The target is the Retropepsins domain-containing protein from Leucoagaricus sp. SymC.cos.

Target sequence: MATLRVIPVLINKVCEEEALLDSGSQIVSMSCEAASACKITWDPELTINMQSANGQITKTCSLAKNIPFIFGNVTIHLQVHVMEQAPYRVLLGRPCNVITESQITNSTEGHQFISITDPNTGEHVSLSTYL

Starting binder sequence: DEKFEIEEEFYDVYDFFADNGASKENLEKVKKKIEDIAKNYSKKEARKALYEIYMFLTDQAVKDPGFTLKI

A model of the two together, with the target as the first chain:
């Protein structure tokens, strides 16, 4: 299977991250380390269980609400699930793709782009993705 | 048609929250809003409303006692 690609994003107006694009994920998530580095706060009382396929609760996450993500000239606010342990810093799952009407294009030279649209303004940005 | 495509995206969001245990009360509110949007909204208005529905459901679902993210 292909390796997930990344795009540059400015999070919470303070940190630049390379965010993984994963349309197979149903959430937008960040590790605790990345969220803290971005000066994100979250409500520790609103913990959310995560359940594996065998029915066991394997870890918990919290919710950081209404966090601004800047992609080029487009800003969207996302609900971020803050994970105690994650093998990545920032993962942009399907909620991001749906809200921005994102589309992936590939050039004949093998370059990949993601286009996104600001749902509030209609402004458009196209970003190169990287491995 | 564009209206059909937008409505499908709304139900994808709806189904995600339903599958993860969001309350029937919150899902019913969203379903009624989706029906109104499908009948009455322009594409731009609908896209903005989708964003608002995502924000609303996430805020409410974390408060639902049965809500569990499945991996």
């Amino acid at each position: 299977m292909a390796t997930l690609r990344v795009i540059p994003v400015l999070i919470n107006k303070v940190c630049e991250e390379e965010a993984l694009l994963d349309s197979g994920s149903q959430i937008v998530s960040m590790s605790c380390e990345a969220a803290s580095a971005c000066k994100i706060t979250w409500d520790p009382e609103l913990t959310i269980n995560m359940q594996s396929a065998n029915g066991q609760i394997t870890k918990t996450c919290s919710l950081a609400k209404n966090i601004p993500f800047i992609f080029g000239n487009v800003t969207i606010h996302l609900q971020v699930h803050v994970m105690e342990q994650a093998p990545y810093r920032v993962l942009l799952g399907r909620p991001c793709n749906v809200i921005t009407e994102s589309q992936i294009t590939n050039s004949t030279e093998g370059h990949q782009f993601i286009s996104i649209t600001d749902p509030n303004t209609g402004e458009h940005v196209s970003l190169s993705t990287y491995l | 048609d564009e209206k059909f495509e937008i409505e499908e995206e709304f139900y994808d969001v709806y189904d995600f929250f339903a599958d993860n245990g969001a309350s029937k009360e919150n899902l019913e509110k969203v379903k009624k809003k989706i029906e109104d949007i499908a009948k009455n909204y322009s594409k731009k208005e609908a896209r903005k409303a989708l964003y608002e529905i995502y924000m609303f459901l996430t805020d409410q679902a974390v408060k639902d006692p049965g809500f569990t993210l499945k991996i």

All structures and binding changes described here are computer predictions, not laboratory measurements.

Is weaker binding expected with serine in place of Thr58 and glutamine in place of Leu69? In the starting binder, our first parent, Thr58 rests on the target's Leu63 and Gln79. Leu69, in the tail, nestles among the target's Ile27, Ile48, Met50 and His81.

Result: Yes, weaker binding is predicted, with no reliable placement of the binder. A polar amide may suit that greasy pocket poorly, though Ser58 could also contribute.

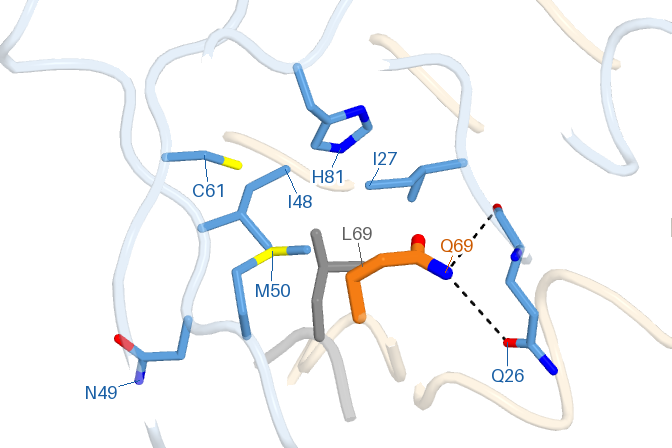
Glutamine (orange) in place of Leu69 (gray), with target residues in blue, including Ile27, Ile48 and Met50. Here and below, any dashes link polar atoms that lie close in one sampled model; the text follows the consensus of the predictions, so the two can differ.

What does glutamate in place of Leu69, on its own, do to predicted affinity? Besides filling the pocket, this leucine makes backbone hydrogen bonds with the target's Asn49 and Gln51.

Result: It lowers predicted affinity, and the binder's position is again uncertain. Burying a charge among hydrophobic side chains is probably too costly.

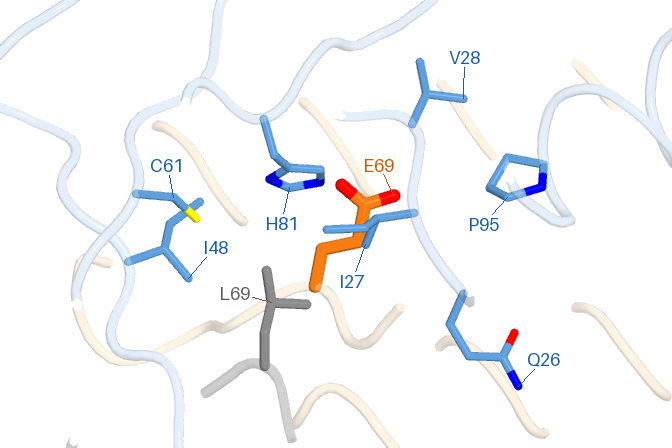
Glutamate in place of Leu69, overlaid on the parent's pose near the target's Ile27, Ile48 and His81.

What should we expect from glutamate in place of Asp12? This first-helix aspartate has no consistent contact with the target.

Result: Stronger binding is expected, so this candidate becomes the parent. Glu12 forms a salt bridge with the target's Arg94. The extra methylene likely lets the same charge reach its partner.

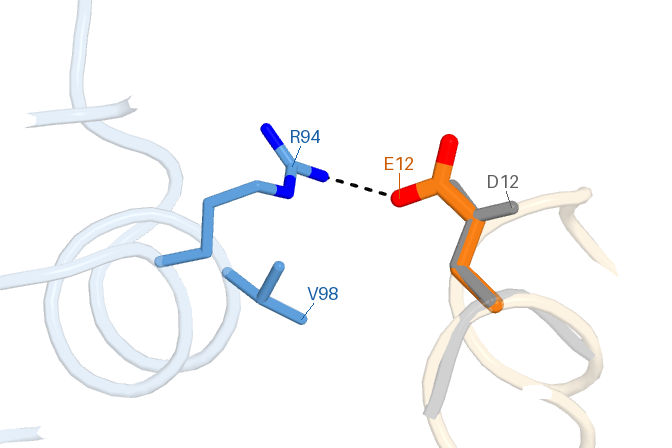
Glutamate in place of Asp12, with the target's Arg94 and Val98.

How does modelled target engagement respond to leucine in place of Phe16 and histidine in place of Met55? Phe16 touches the target's Gln26, while Met55, in the third helix, lies against the target's Asn66 and Gln79.

Result: Stronger engagement is predicted, and both replacements carry forward. Leu16 keeps the old contact. His55 adds packing against the target's His77 and Leu78 and hydrogen bonds to the His77 backbone and Gln79, while the binder's Asn20 now bonds to the target's Gln26. A polar ring plausibly suits this strand, but the credit belongs to the pair.

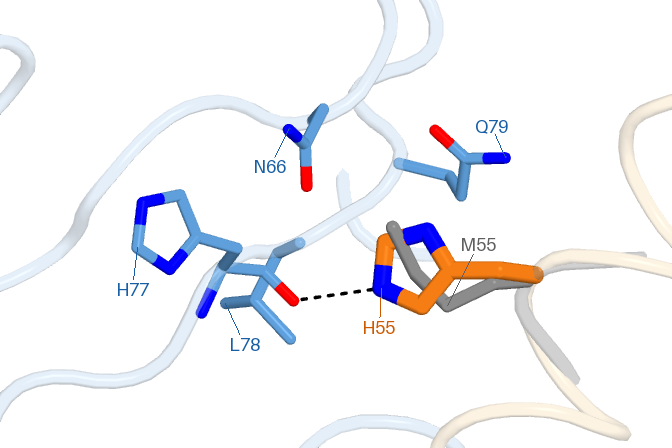
Histidine in place of Met55, with the target's Asn66, His77, Leu78 and Gln79.

Is a candidate with phenylalanine in place of Leu69 predicted to bind less well than the parent? Here the leucine sits against the target's Ile27, Ile48 and His81.

Result: Yes, weaker binding is expected. Phe69 keeps the backbone bonds and also reaches the target's Gln26 and Met50, though the binder's Tyr51 loses touch with the target's Asn120. The pocket may care about shape as well as greasiness.

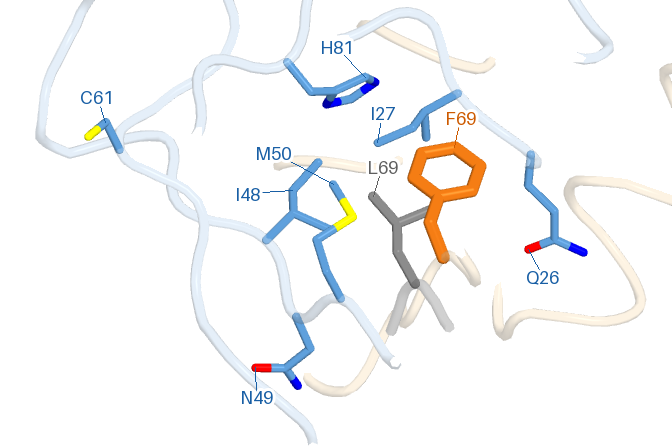
Phenylalanine in place of Leu69, with the target's Gln26, Ile27, Ile48, Met50 and His81.

What happens to computed affinity with glutamine in place of Glu9 and glutamate in place of Tyr51? Glu9 only grazes the target's Val98. Tyr51 hydrogen bonds to the target's His77 and lies against its Ile99, Pro119 and Asn120.

Result: Predicted affinity rises, making this the parent. Gln9 settles against the target's Val98 and Glu101, perhaps because a neutral amide is not repelled by that glutamate. Glu51 touches only the target's His77, keeping the bond to its backbone. Either replacement could be responsible.

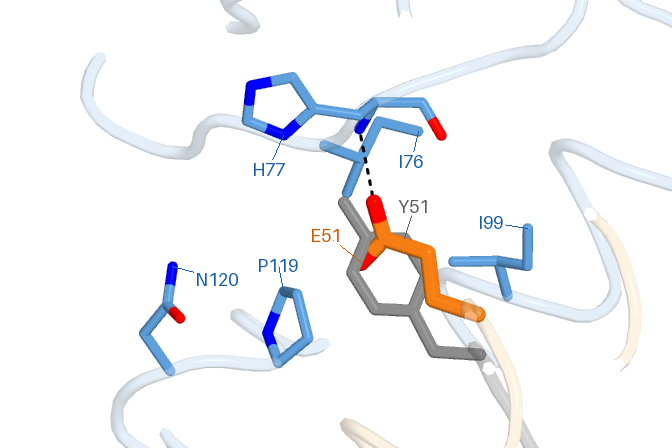
Glutamate in place of Tyr51, with the target's His77, Ile99, Pro119 and Asn120.

What effect, if any, should isoleucine in place of Val13 and alanine in place of Val62 have? Val13 meets the target's Val98, and Val62 its Leu46, Ile48 and Leu63.

Result: They are expected to strengthen binding, and both enter the parent. Ile13 stays on the target's Val98, while Ala62 keeps Ile48 and Leu63 but gives up Leu46. The contacts offer no clear explanation for the gain.

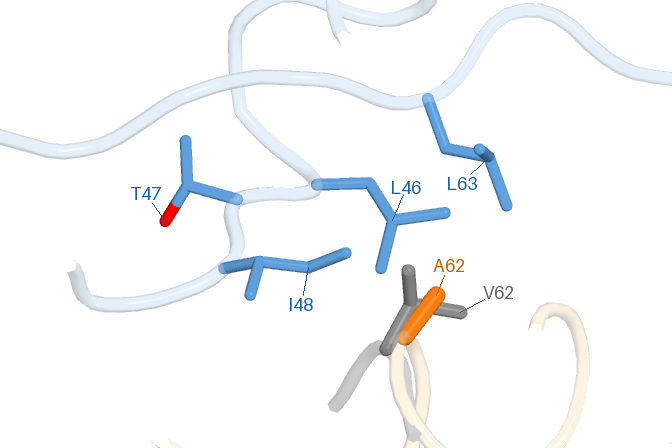
Alanine in place of Val62, with the target's Leu46, Ile48 and Leu63.

What follows from leucine in place of Ala62 and isoleucine in place of Thr68? Ala62 faces the target's Ile48 and Leu63, and Thr68 runs along its Asn49, Met50 and Gln51.

Result: Modelled engagement weakens, so the parent stays. Leu62 regains the target's Leu46, and Ile68 keeps threonine's neighbors. Crowding at 62 or the missing hydroxyl at 68 might be to blame.

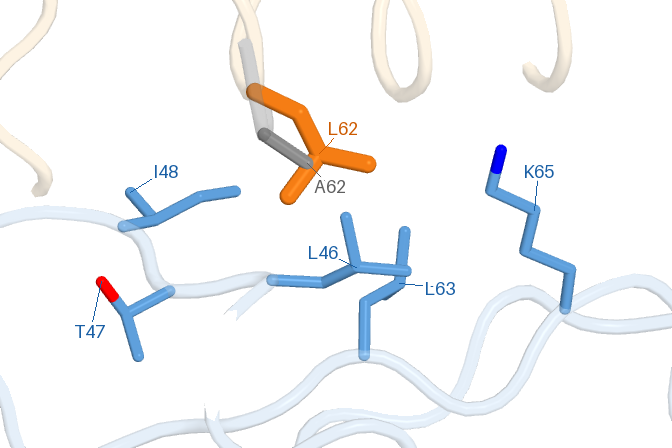
Leucine in place of Ala62, with the target's Leu46, Ile48 and Leu63.

Is weaker binding predicted with glutamine in place of His55 and asparagine in place of Lys70? His55 touches the target's Asn66 and bonds with its His77 and Gln79. Lys70 merely brushes the target's Gln26 and Gln51.

Result: Yes, much weaker binding is predicted. Gln55 abandons its strand partners for the target's Lys65, and the binder's Glu51 loses its bond to the target's His77. Asn70 gains hydrogen bonds to the target's Gln26, but these apparently cannot compensate.

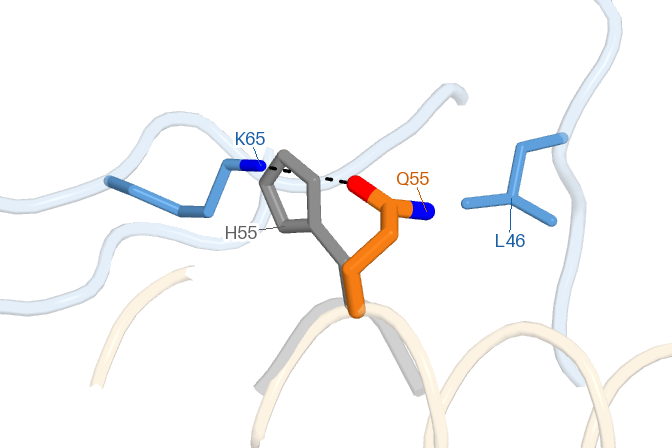
Glutamine in place of His55, with the parent overlaid on the new pose near the target's Leu46 and Lys65.

How is modelled affinity affected by glutamine in place of Asp59 and tyrosine in place of Thr68? Asp59 makes a salt bridge with the target's Lys65 and a hydrogen bond with its Gln79. Thr68 lies along the target's Asn49 to Gln51.

Result: Predicted affinity falls sharply, and the binder shifts. Gln59 touches only the target's Leu46, Tyr68 trades the target's Met50 for Ile57, and the binder's Tyr54 loses its bond to the target's Gln79 backbone. The lost charge, the bulky ring or both may unseat the helix.

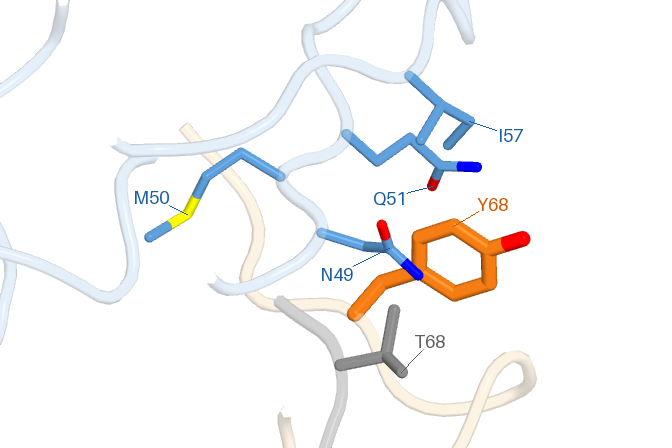
Tyrosine in place of Thr68, with the target's Asn49, Met50, Gln51 and Ile57.

What would you expect from restoring tyrosine in place of Glu51? The glutamate hydrogen bonds to the backbone of the target's His77.

Result: Weaker binding is expected. Tyr51 keeps that bond and adds contacts with the target's His77, Ile99 and Pro119, but the binder's Leu50 comes away from Ile99. This single replacement shows that glutamate is favored here, perhaps because the ring displaces neighboring packing.

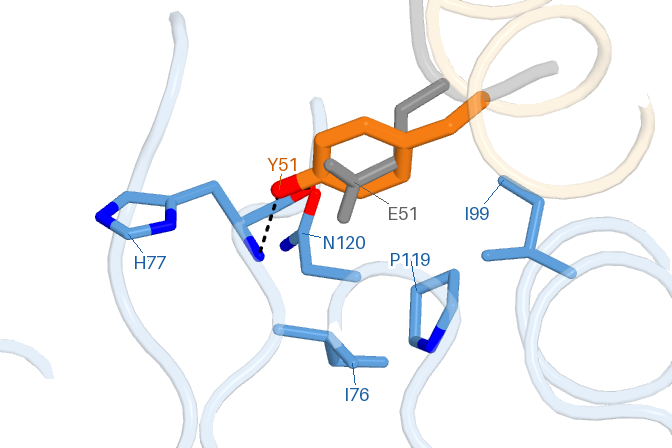
Tyrosine in place of Glu51, with the target's His77, Ile99 and Pro119.

What is the consequence of glutamine in place of Arg47 and tryptophan in place of Phe67? Arg47 leans on the target's Pro119, and Phe67 on its Ile48.

Result: Far weaker engagement is predicted, with no dependable bound arrangement. Glutamine may be too short or tryptophan too large, but the pair cannot be separated.

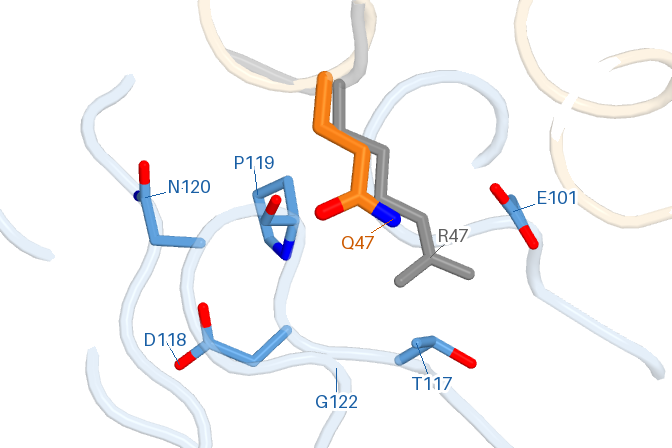
Glutamine in place of Arg47, overlaid on the parent's pose near the target's Glu101, Pro119 and Asn120.

Would a candidate with serine in place of Pro65 and glycine in place of Ile71 be expected to bind less well? Pro65 hardly reaches the target's Asn49. Ile71 covers the target's Met50 and Gln51 and pairs with the Gln51 backbone.

Result: Yes, much weaker binding is predicted. Gly71 keeps the backbone pairing but loses the packing, while Ser65's backbone bonds to the target's Asn49. Both replacements add flexibility, which likely makes the tail harder to hold in place.

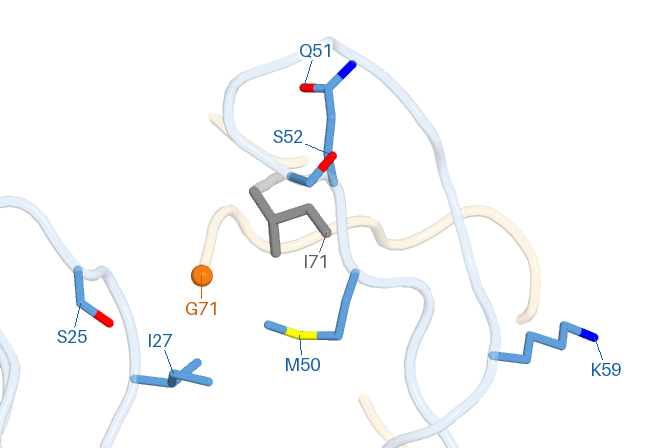
Glycine in place of Ile71, with the target's Ile27, Met50 and Gln51.

What do asparagine in place of Thr58 and arginine in place of Leu69 do to computed affinity? Thr58 still sits on the target's Leu63 and Gln79, and Leu69 in the pocket around its Ile27 and Ile48.

Result: They greatly lower predicted affinity, leaving the complex ill defined. As with glutamate, a charge at 69 probably clashes with the pocket's chemistry, although Asn58 may share the blame.

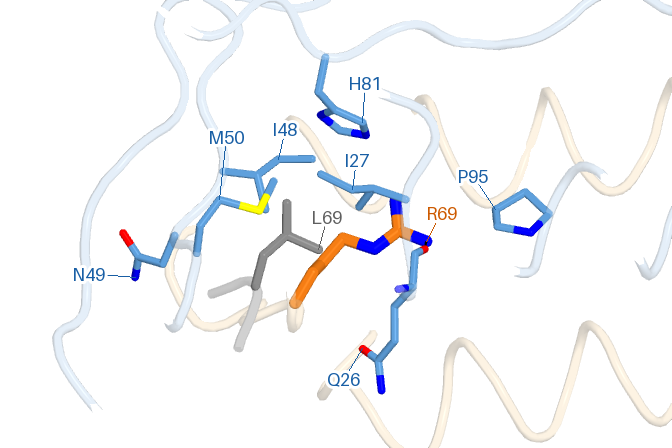
Arginine in place of Leu69, with the target's Ile27, Ile48, Met50 and His81.

How is binding expected to change with alanine in place of Leu50 and glutamate in place of Lys70? Leu50 presses on the target's Ile99, while Lys70 skims its Gln26 and Gln51.

Result: It is predicted to weaken greatly, and no trustworthy pose emerges. Trimming leucine could leave a hydrophobic gap, but the charge reversal may matter too.

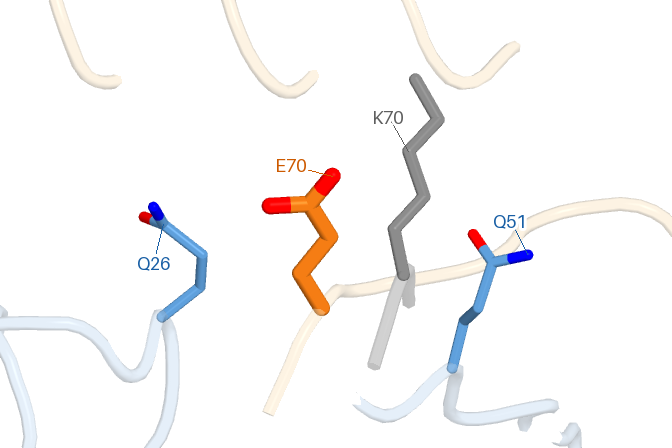
Glutamate in place of Lys70, with the target's Gln26 and Gln51.

What do arginine in place of Glu12 and tyrosine in place of His55 mean for modelled engagement? In this parent Glu12 simply rests on the target's Val98, while His55 contacts its Asn66, His77 and Gln79.

Result: Much weaker engagement is expected. Tyr55 keeps the bond to the target's His77 backbone but loses Asn66, and the binder's Glu51 and Asp59 both lose hydrogen bonds. Arg12 still touches the target's Val98, but may be repelled by nearby Arg94.

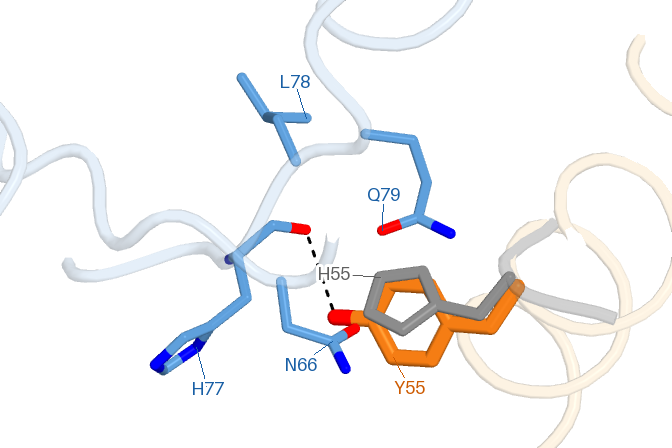
Tyrosine in place of His55, with the target's Asn66, His77 and Gln79.

Would weaker binding be expected with asparagine in place of Glu12 and leucine in place of His55? Again, Glu12 touches the target's Val98, and His55 bonds with its His77 and Gln79.

Result: Yes, far weaker binding is predicted. Asn12 stays on the target's Val98 but has no charge. Leu55 retains only the target's Gln79, and its side chain cannot hydrogen bond. Either loss could contribute.

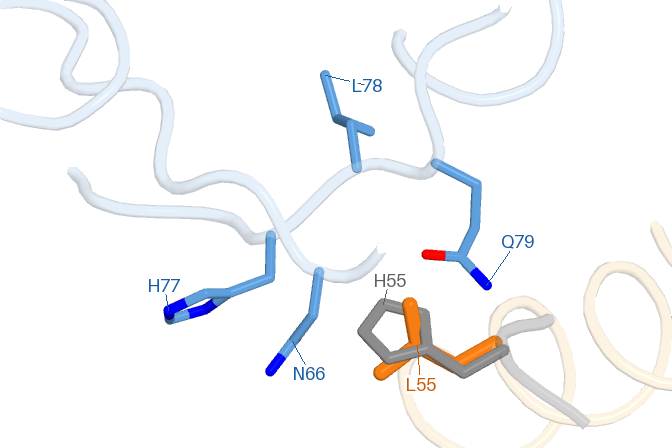
Leucine in place of His55, with the target's Asn66, His77 and Gln79.

The best design overall is the seventh candidate, carrying Gln9, Glu12, Ile13, Leu16, Glu51, His55 and Ala62. It is predicted to bind far better than the starting binder, with a confidently modelled interface.

Final sequence: DEKFEIEEQFYEIYDLFADNGASKENLEKVKKKIEDIAKNYSKKEARKALEEIYHFLTDQAAKDPGFTLKI

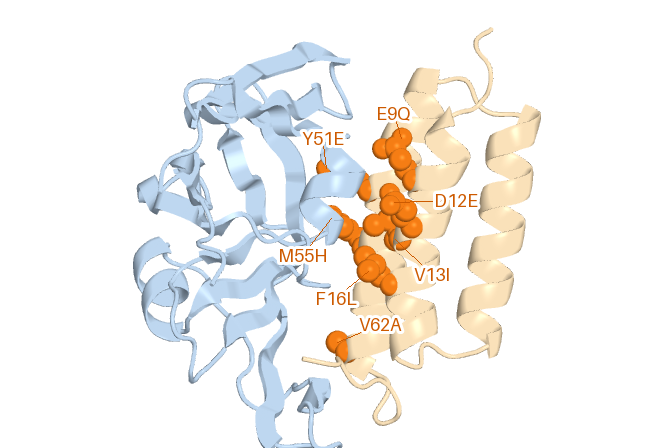
The final complex, with the target pale blue, the binder pale orange and side chains that differ from the start as orange spheres.

So what does this target want? The predictions favor a binder tail that pairs its backbone with the target's Asn49 and Gln51 and puts leucine at 69 into the hydrophobic pocket. Single replacements also support glutamate over aspartate at binder position 12, near the target's Arg94, and glutamate over tyrosine at 51, beside its His77.

Paired replacements give less certain guidance. They favor a compact polar ring, histidine, at binder position 55, aspartate at 59 opposite the target's Lys65, neutral glutamine at 9 and a small side chain at 62. They also suggest keeping the packing of the binder's Leu50, Thr58, Phe67, Thr68 and Ile71.

The predictions argue against charged, polar or aromatic side chains at 69, against a floppier tail, and against adding bulk just to touch more of the target: several candidates with extra contacts are predicted to bind less well.